# Supplementary Note: Sequence Variants of an Antibody Fv Modelled against a DUF4326 Domain-Containing Protein

The target was a DUF4326 domain-containing protein from a marine sediment metagenome.

Target sequence: MEKVVNIGIVNGIRPYYDIYIGRGLYYPNARFSQSKWHNPFRVKKFGLKKALELYEKHIRNNVRLWNALHELKNKVLGCWCKPEPCHGDILIKLLKEKSEN

Starting design, an antibody Fv with each chain numbered sequentially: VH: EVQLVESGGGLVQPGGSLRLSCAASGYTSKIIGSNWVRQAPGKGLEWVGWIDTKTGEPTYAADFKRRFTFSLDTSKSTAYLQMNSLRAEDTAVYYCAKSFKDPEYGNNALDVWGQGTLVTVSS VL: DIQMTQSPSSLSASVGDRVTITCSASQDINENVNWYQQKPGKAPKVLIYFADDLESGVPSRFSGSGSGTDFTLTISSLQPEDFATYYCQQNLGFPKTFGQGTKVEIK

Both the structures and the binding effects described here were computed; none was measured in the laboratory.

## VL Phe94Gly

The first variant carried a single mutation in CDR-L3, VL Phe94Gly. In the starting design, which served as the first current lead, the Phe94 ring packed against target Tyr27 and Pro28. This mutation within the binding region was predicted to disfavor binding strongly, and the starting design remained the current lead. The model gave no reliable placement for Gly94, so its contacts could not be described. The likely reason is that glycine has no side chain with which to replace the aromatic surface facing Tyr27 and Pro28.

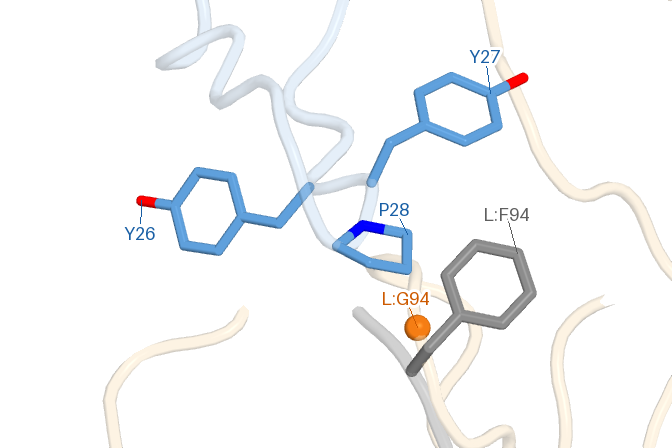
VL Phe94Gly laid onto the starting design's pose, with the old side chain in gray, the new residue in orange and target Tyr26, Tyr27 and Pro28 in blue. Only one of the repeated predictions is pictured each time, with dashes for its possible hydrogen bonds; a bond that most other predictions lack is treated as absent in the text.

## VL Gly93Met

The next variant changed the neighboring CDR-L3 residue, VL Gly93Met. Gly93 made only marginal contact with target Tyr26. Following the mutation, predicted binding to the target was greatly reduced, and the current lead was unchanged. No trustworthy position was obtained for Met93. A long side chain had been introduced where there had been none, and crowding against the nearby target surface is a plausible explanation.

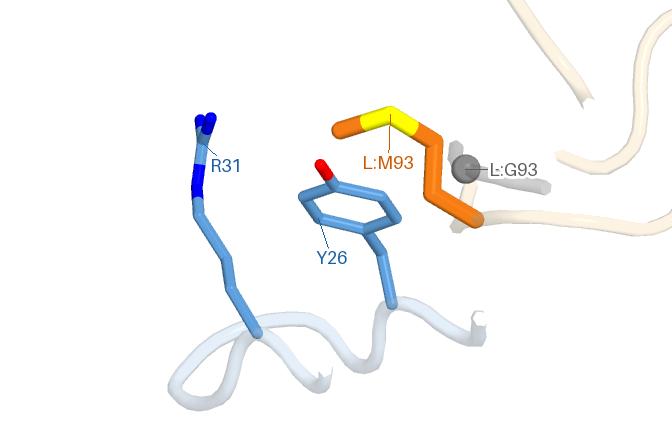
Close-up of VL Gly93Met with target Tyr26 and Arg31.

## VL Leu92Gly

The mutation VL Leu92Gly also fell in CDR-L3. Leu92 packed against target Gly24, Leu25 and Tyr26, and its backbone formed a hydrogen bond with the backbone of Tyr26. According to the structural model, the mutation decreased binding to the target, and the lead stayed as it was. Gly92 kept the backbone hydrogen bond but lost the side-chain packing, while VH Glu104 gained contact with target His87. The loss of hydrophobic surface probably outweighed that gain.

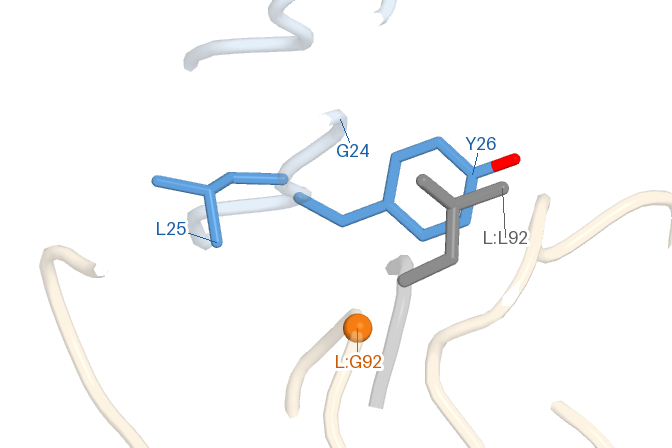
Close-up of VL Leu92Gly with target Gly24, Leu25 and Tyr26.

## VH Asn108Arg with VL Phe94Leu

This variant combined VH Asn108Arg, in CDR-H3, with VL Phe94Leu, in CDR-L3. Asn108 had no steady contact with the target, whereas Phe94 packed against target Tyr27 and Pro28. Here the pair was predicted to lower binding markedly, and the current lead was retained. Neither new residue could be placed with confidence. Leucine is hydrophobic but lacks an aromatic ring, which may have weakened the contact at position 94; the added arginine may equally have contributed, and the two effects were not separated.

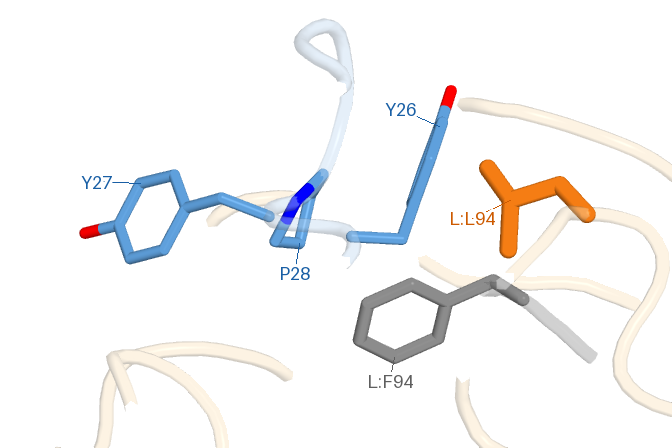
Close-up of VL Phe94Leu with target Tyr26, Tyr27 and Pro28.

## VH Pro103Ser with VH Glu104Leu

Two adjacent CDR-H3 residues were changed together, VH Pro103Ser and VH Glu104Leu. Pro103 packed against target Cys81. Glu104 packed against target Asn39 and Val43, and its side chain hydrogen-bonded to the backbone of Val43. Versus the current lead, the variant was predicted to bind far worse, so neither mutation was carried forward. The new side chains had no dependable modelled positions. Leucine cannot make the side-chain hydrogen bond that Glu104 provided, which may explain part of the loss, but the share due to Pro103Ser is unknown.

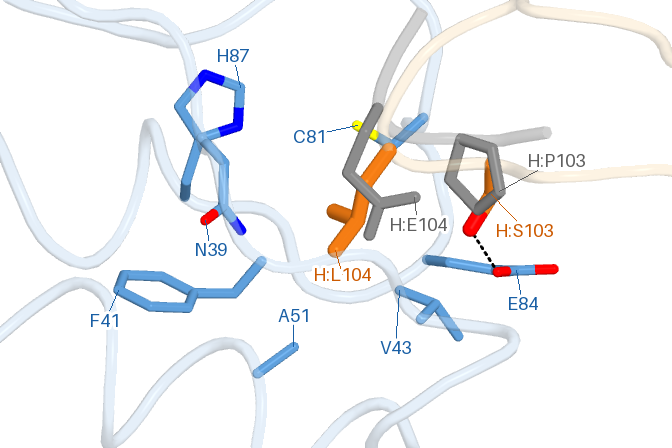
Close-up of VH Pro103Ser and VH Glu104Leu with target Asn39, Phe41, Val43, Ala51, Cys81, Glu84 and His87.

## VL Asn30Ser

Attention moved to CDR-L1 with the mutation VL Asn30Ser. Asn30 packed against target Gln34. For this variant, predicted binding to the target was lower, and the starting design was still the current lead. The model did not settle on a position for Ser30. Serine is smaller than asparagine and may have covered less of Gln34.

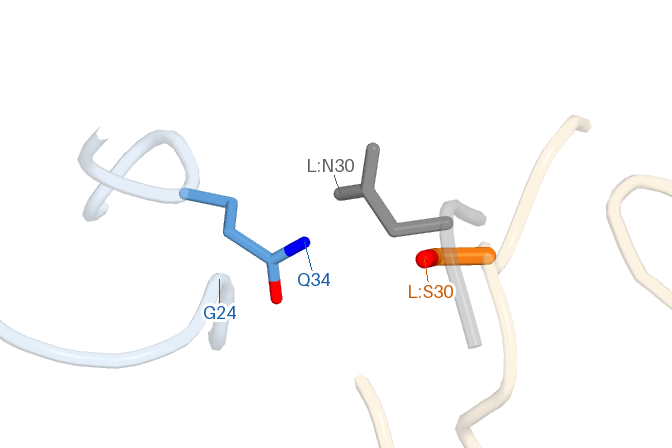
Close-up of VL Asn30Ser with target Gly24 and Gln34.

## VL Tyr49Glu

The mutation VL Tyr49Glu lay in the light-chain framework, beside CDR-L2. Tyr49 only grazed target Arg42 and Lys44. Introduced at this edge of the binding region, the mutation was predicted to favor binding to the target, and the variant became the current lead. Glu49 formed salt bridges with both Arg42 and Lys44 and packed against Arg42. Contacts in CDR-H3 were also redistributed: the VH Glu104 side chain now hydrogen-bonded to the backbones of target Arg23 and Asn39, while VH Tyr105 lost its contacts with Arg23 and Arg42. The likeliest source of the gain is the negative charge placed between two positively charged target residues.

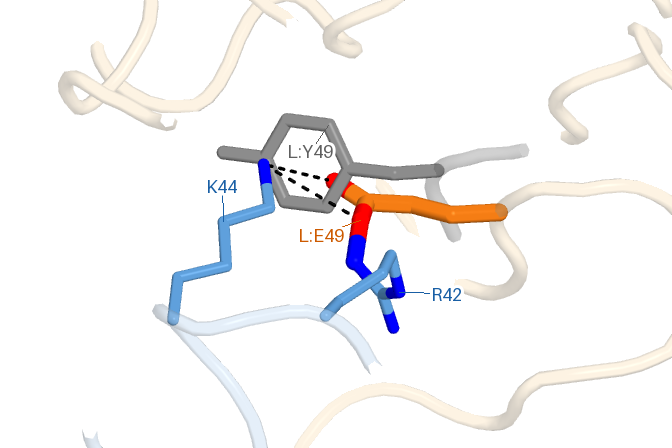
Close-up of VL Tyr49Glu with target Arg42 and Lys44.

## VH Asn107His

With VL Glu49 in place, the next variant carried VH Asn107His in CDR-H3. In this lead, Asn107 packed against target Arg23, and its side chain hydrogen-bonded to the backbone of Gly24. Following the mutation, predicted binding was essentially unaltered, and the lead was not replaced. His107 kept the hydrogen bond to Gly24 and packed against Gly24 and Leu25 instead of Arg23. VH Glu104 gave up its contacts with Arg23 and the backbone of Asn39 but packed against Val43. Histidine, also polar, could evidently preserve the main hydrogen bond, which may account for the small effect.

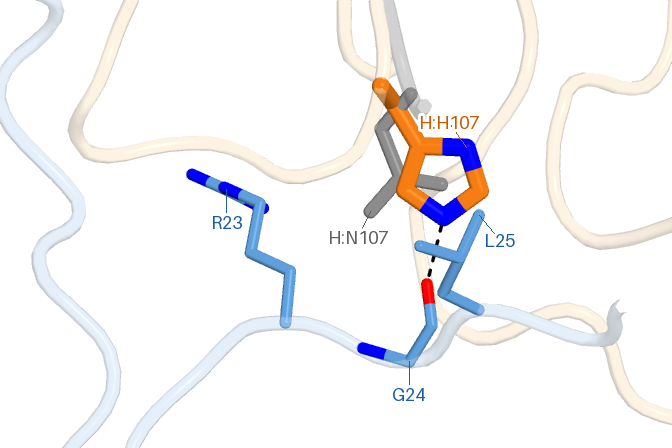
Close-up of VH Asn107His with target Arg23, Gly24 and Leu25.

## VL Asn32His

In CDR-L1, the mutation was VL Asn32His. Asn32 had no steady contact with the target in the current lead. According to the structural model, the mutation left binding about the same, and the lead was kept. His32 packed against target Arg23 and Gly24 and hydrogen-bonded to Gln34. At the same time, VH Glu104 left Arg23 for Asn39 and the backbone of His87. The new light-chain contacts may have been offset by this rearrangement in the heavy chain.

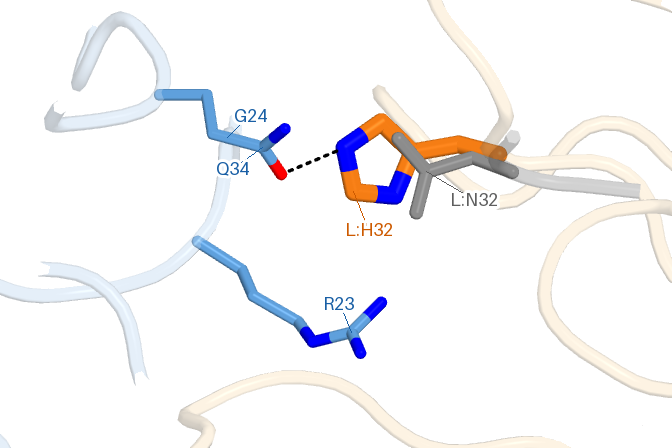
Close-up of VL Asn32His with target Arg23, Gly24 and Gln34.

## VH Ala109Tyr with VL Leu92Tyr

This variant paired VH Ala109Tyr, in CDR-H3, with VL Leu92Tyr, in CDR-L3. Ala109 had no steady target contact. Leu92 packed against target Gly24 and Tyr26 and shared a backbone-to-backbone hydrogen bond with Tyr26. Here the pair was predicted to lower binding, and the current lead was unchanged. Tyr92 reproduced the contacts of Leu92, and Tyr109 brushed only lightly against Arg42, but the whole binder shifted on the target. The VH Asn107 hydrogen bond to the Gly24 backbone was lost in the process. Added bulk may have forced the shift, though which tyrosine was responsible cannot be determined.

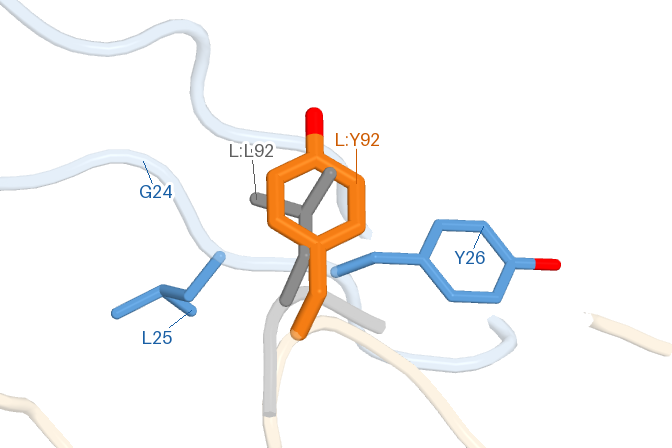
Close-up of VL Leu92Tyr with target Gly24, Leu25 and Tyr26.

## VL Glu55Tyr

The CDR-L2 mutation VL Glu55Tyr replaced a residue that made only slight contact with target Arg42. Versus the current lead, the variant was predicted to bind about equally well, so the lead stood. Tyr55 touched Lys44 just as lightly. Elsewhere, VH Asp102 gained a salt bridge with Arg42, and VH Glu104 moved from Arg23 to the Asn39 side chain. Since position 55 contributed little before or after, a small effect is unsurprising.

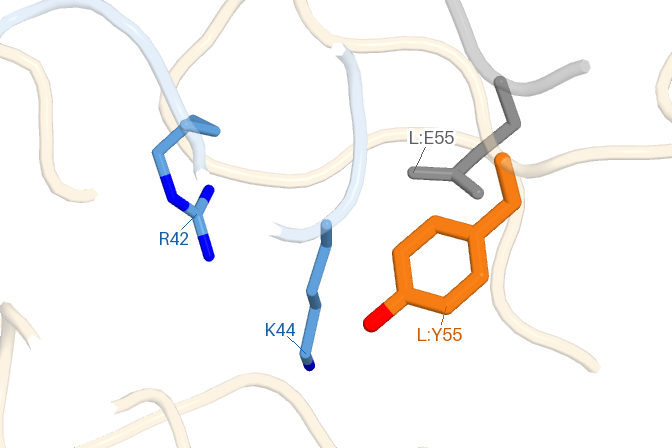
Close-up of VL Glu55Tyr with target Arg42 and Lys44.

## VL Asn30Thr

Position 30 of CDR-L1 was revisited with VL Asn30Thr. In this lead, Asn30 was barely in contact with target Gln34. For the threonine variant, predicted binding was steady, and the lead was retained. Thr30 made no lasting contact with the target, and VH Glu104 lost its hydrogen bond to the Asn39 backbone. With so little contact at position 30 to begin with, there was probably little to lose there.

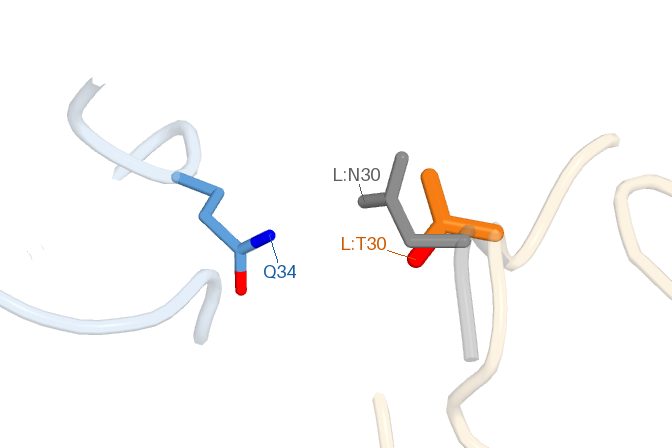
Close-up of VL Asn30Thr with target Gln34.

## VL Asp53His

The mutation VL Asp53His was made in CDR-L2, where Asp53 packed against target Arg42 and Lys45 and formed salt bridges with both. This change within the binding region was predicted to disfavor binding, and the current lead did not change. His53 packed only against Lys45, and neither salt bridge survived. Removing a negative charge from a strongly positive part of the target is the probable cause.

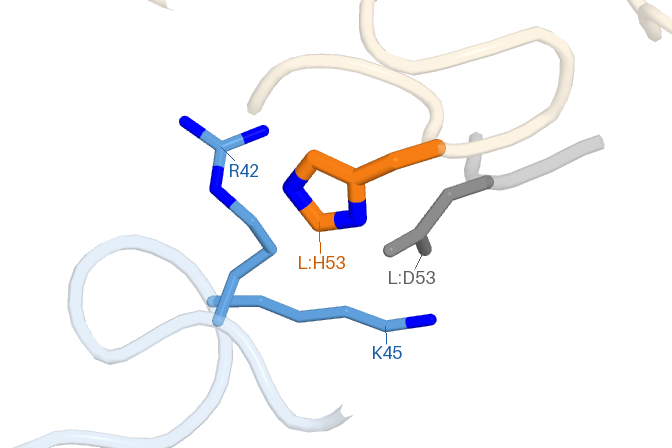
Close-up of VL Asp53His with target Arg42 and Lys45.

## VL Asn30Tyr

A third substitution at this CDR-L1 position was VL Asn30Tyr. As before, Asn30 made only marginal contact with target Gln34. Following the mutation, predicted binding to the target was enhanced, and the variant became the current lead, now carrying VL Glu49 and VL Tyr30. Tyr30 packed against Gly24 and Gln34, while VL Glu31 gained a hydrogen bond to Gln34 and VL Leu92 gained contact with Leu25. VH Glu104 exchanged its Arg23 contacts for packing against His87. The larger aromatic side chain probably covered target surface that asparagine had left exposed.

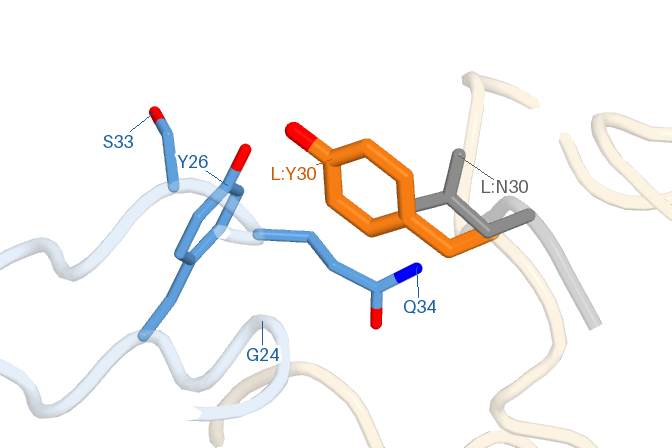
Close-up of VL Asn30Tyr with target Gly24, Tyr26, Ser33 and Gln34.

## VH Glu104Asp with VH Asp111Glu

Two acidic residues of CDR-H3 were changed in length, VH Glu104Asp and VH Asp111Glu. Glu104 packed against target Asn39 and His87, and Asp111 formed a salt bridge with Lys44. According to the structural model, the pair increased binding to the target, and both mutations were carried forward in a new current lead. Asp104 packed against Val43, while Glu111 maintained the salt bridge with Lys44. These contacts do not clearly explain the gain, and the two mutations were not tested apart.

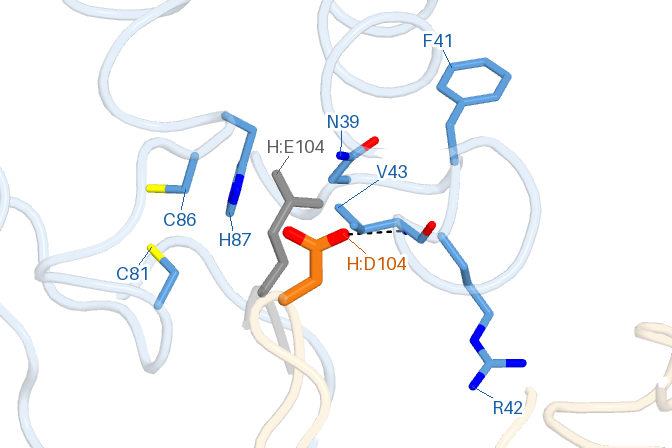
Close-up of VH Glu104Asp with target Asn39, Phe41, Arg42, Val43, Cys81, Cys86 and His87.

## VL Phe50Ile with VL Gly93Ala

This variant joined VL Phe50Ile, in CDR-L2, with VL Gly93Ala, in CDR-L3. Phe50 packed against target Arg23 and Arg42, and Gly93 lightly touched Tyr26. Here the pair was predicted to keep binding about steady, and the lead was not replaced. Ile50 packed against the same two arginines, Ala93 packed against Tyr26, and the backbone of VL Phe94 gained a hydrogen bond with that of Tyr26. Both replacements were modest in size and hydrophobic, which may be why the interface was largely preserved.

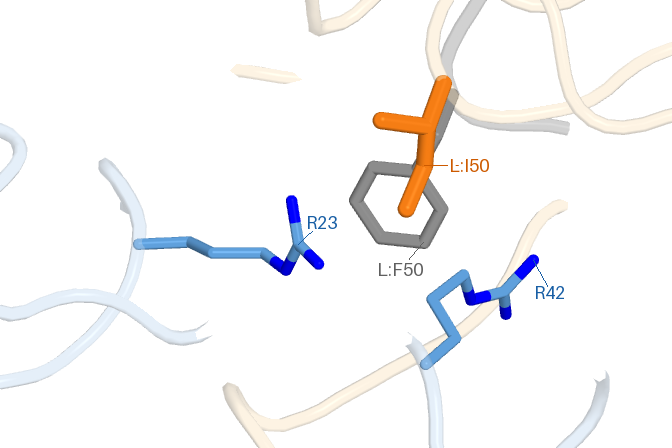
Close-up of VL Phe50Ile with target Arg23 and Arg42.

## VL Asn32Glu with VL Glu49Tyr

This variant combined VL Asn32Glu, in CDR-L1, with VL Glu49Tyr, which restored the original framework residue. Asn32 touched target Gly24 only slightly, whereas Glu49 formed salt bridges with Arg42 and Lys44. Versus the current lead, the variant was predicted to bind worse, and neither mutation was kept. Glu32 formed a salt bridge with Arg23, but Tyr49 merely packed against Lys44. Loss of the two salt bridges at position 49 is the likelier cause, although the mutations were not separated.

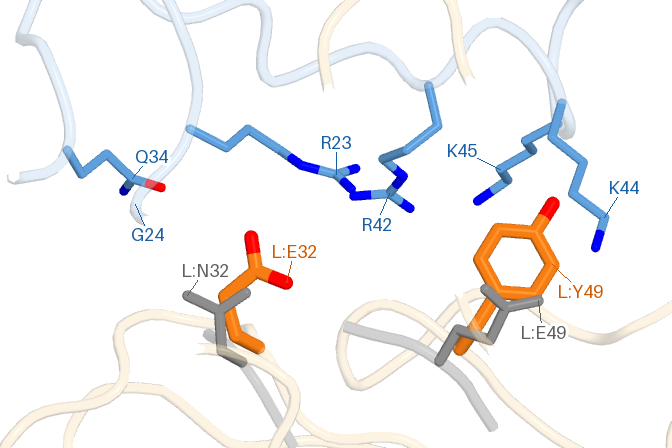
Close-up of VL Asn32Glu and VL Glu49Tyr with target Arg23, Gly24, Gln34, Arg42, Lys44 and Lys45.

## VL Phe94Trp

The last variant returned to CDR-L3 with VL Phe94Trp. Phe94 packed against target Tyr27 and Pro28. For tryptophan, predicted binding was about the same, and the current lead stayed in place. Trp94 kept both contacts and extended them to Leu25 and Tyr26. It retained the aromatic character of phenylalanine, but its wider contact brought no clear predicted gain.

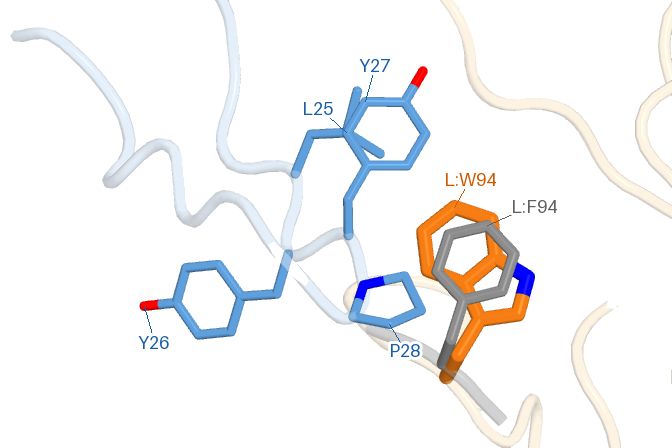
Close-up of VL Phe94Trp with target Leu25, Tyr26, Tyr27 and Pro28.

## Final design

The best design overall was the lead established by VH Glu104Asp with VH Asp111Glu. It also carried VL Tyr49Glu and VL Asn30Tyr, and its predicted binding was far better than that of the starting design.

Final design: VH: EVQLVESGGGLVQPGGSLRLSCAASGYTSKIIGSNWVRQAPGKGLEWVGWIDTKTGEPTYAADFKRRFTFSLDTSKSTAYLQMNSLRAEDTAVYYCAKSFKDPDYGNNALEVWGQGTLVTVSS VL: DIQMTQSPSSLSASVGDRVTITCSASQDIYENVNWYQQKPGKAPKVLIEFADDLESGVPSRFSGSGSGTDFTLTISSLQPEDFATYYCQQNLGFPKTFGQGTKVEIK

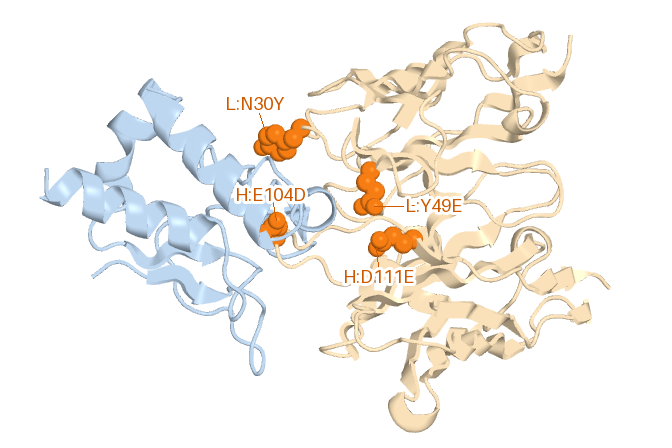
The whole final complex, with the target in pale blue, the binder in pale orange and the side chains that differ from the starting design as orange spheres.

## What this target wants from a binder

The predictions favored acidic side chains facing the target's basic patch. In the final model, VL Glu49 and VL Asp53 bridged Arg42 together with Lys44 and Lys45, respectively, while VH Asp102 bridged Arg42 and VH Glu111 bridged Lys44. Losing the acid at VL 53 was costly on its own; at VL 49, gaining one helped, and the variant that removed it fell back, though alongside another change.

Along target residues Gly24 to Pro28, the predictions favored hydrophobic contact from CDR-L3. An aromatic residue suited VL 94, where phenylalanine and tryptophan performed alike and glycine did badly; leucine also fell short, but only in a paired variant. Leucine remained the best choice seen at VL 92. VL 93 appeared to need a small residue: methionine was highly unfavorable, while alanine was tolerated in combination.

At VL 30, tyrosine was favored over asparagine for covering Gly24 and Gln34, whereas serine and threonine offered no advantage. VL 32 and VL 55 tolerated the single changes tried, as did VH 107, where histidine preserved the hydrogen bond to Gly24. At VH 104, an acid remained the safer choice, but every change there was made with another, so its own contribution is unresolved.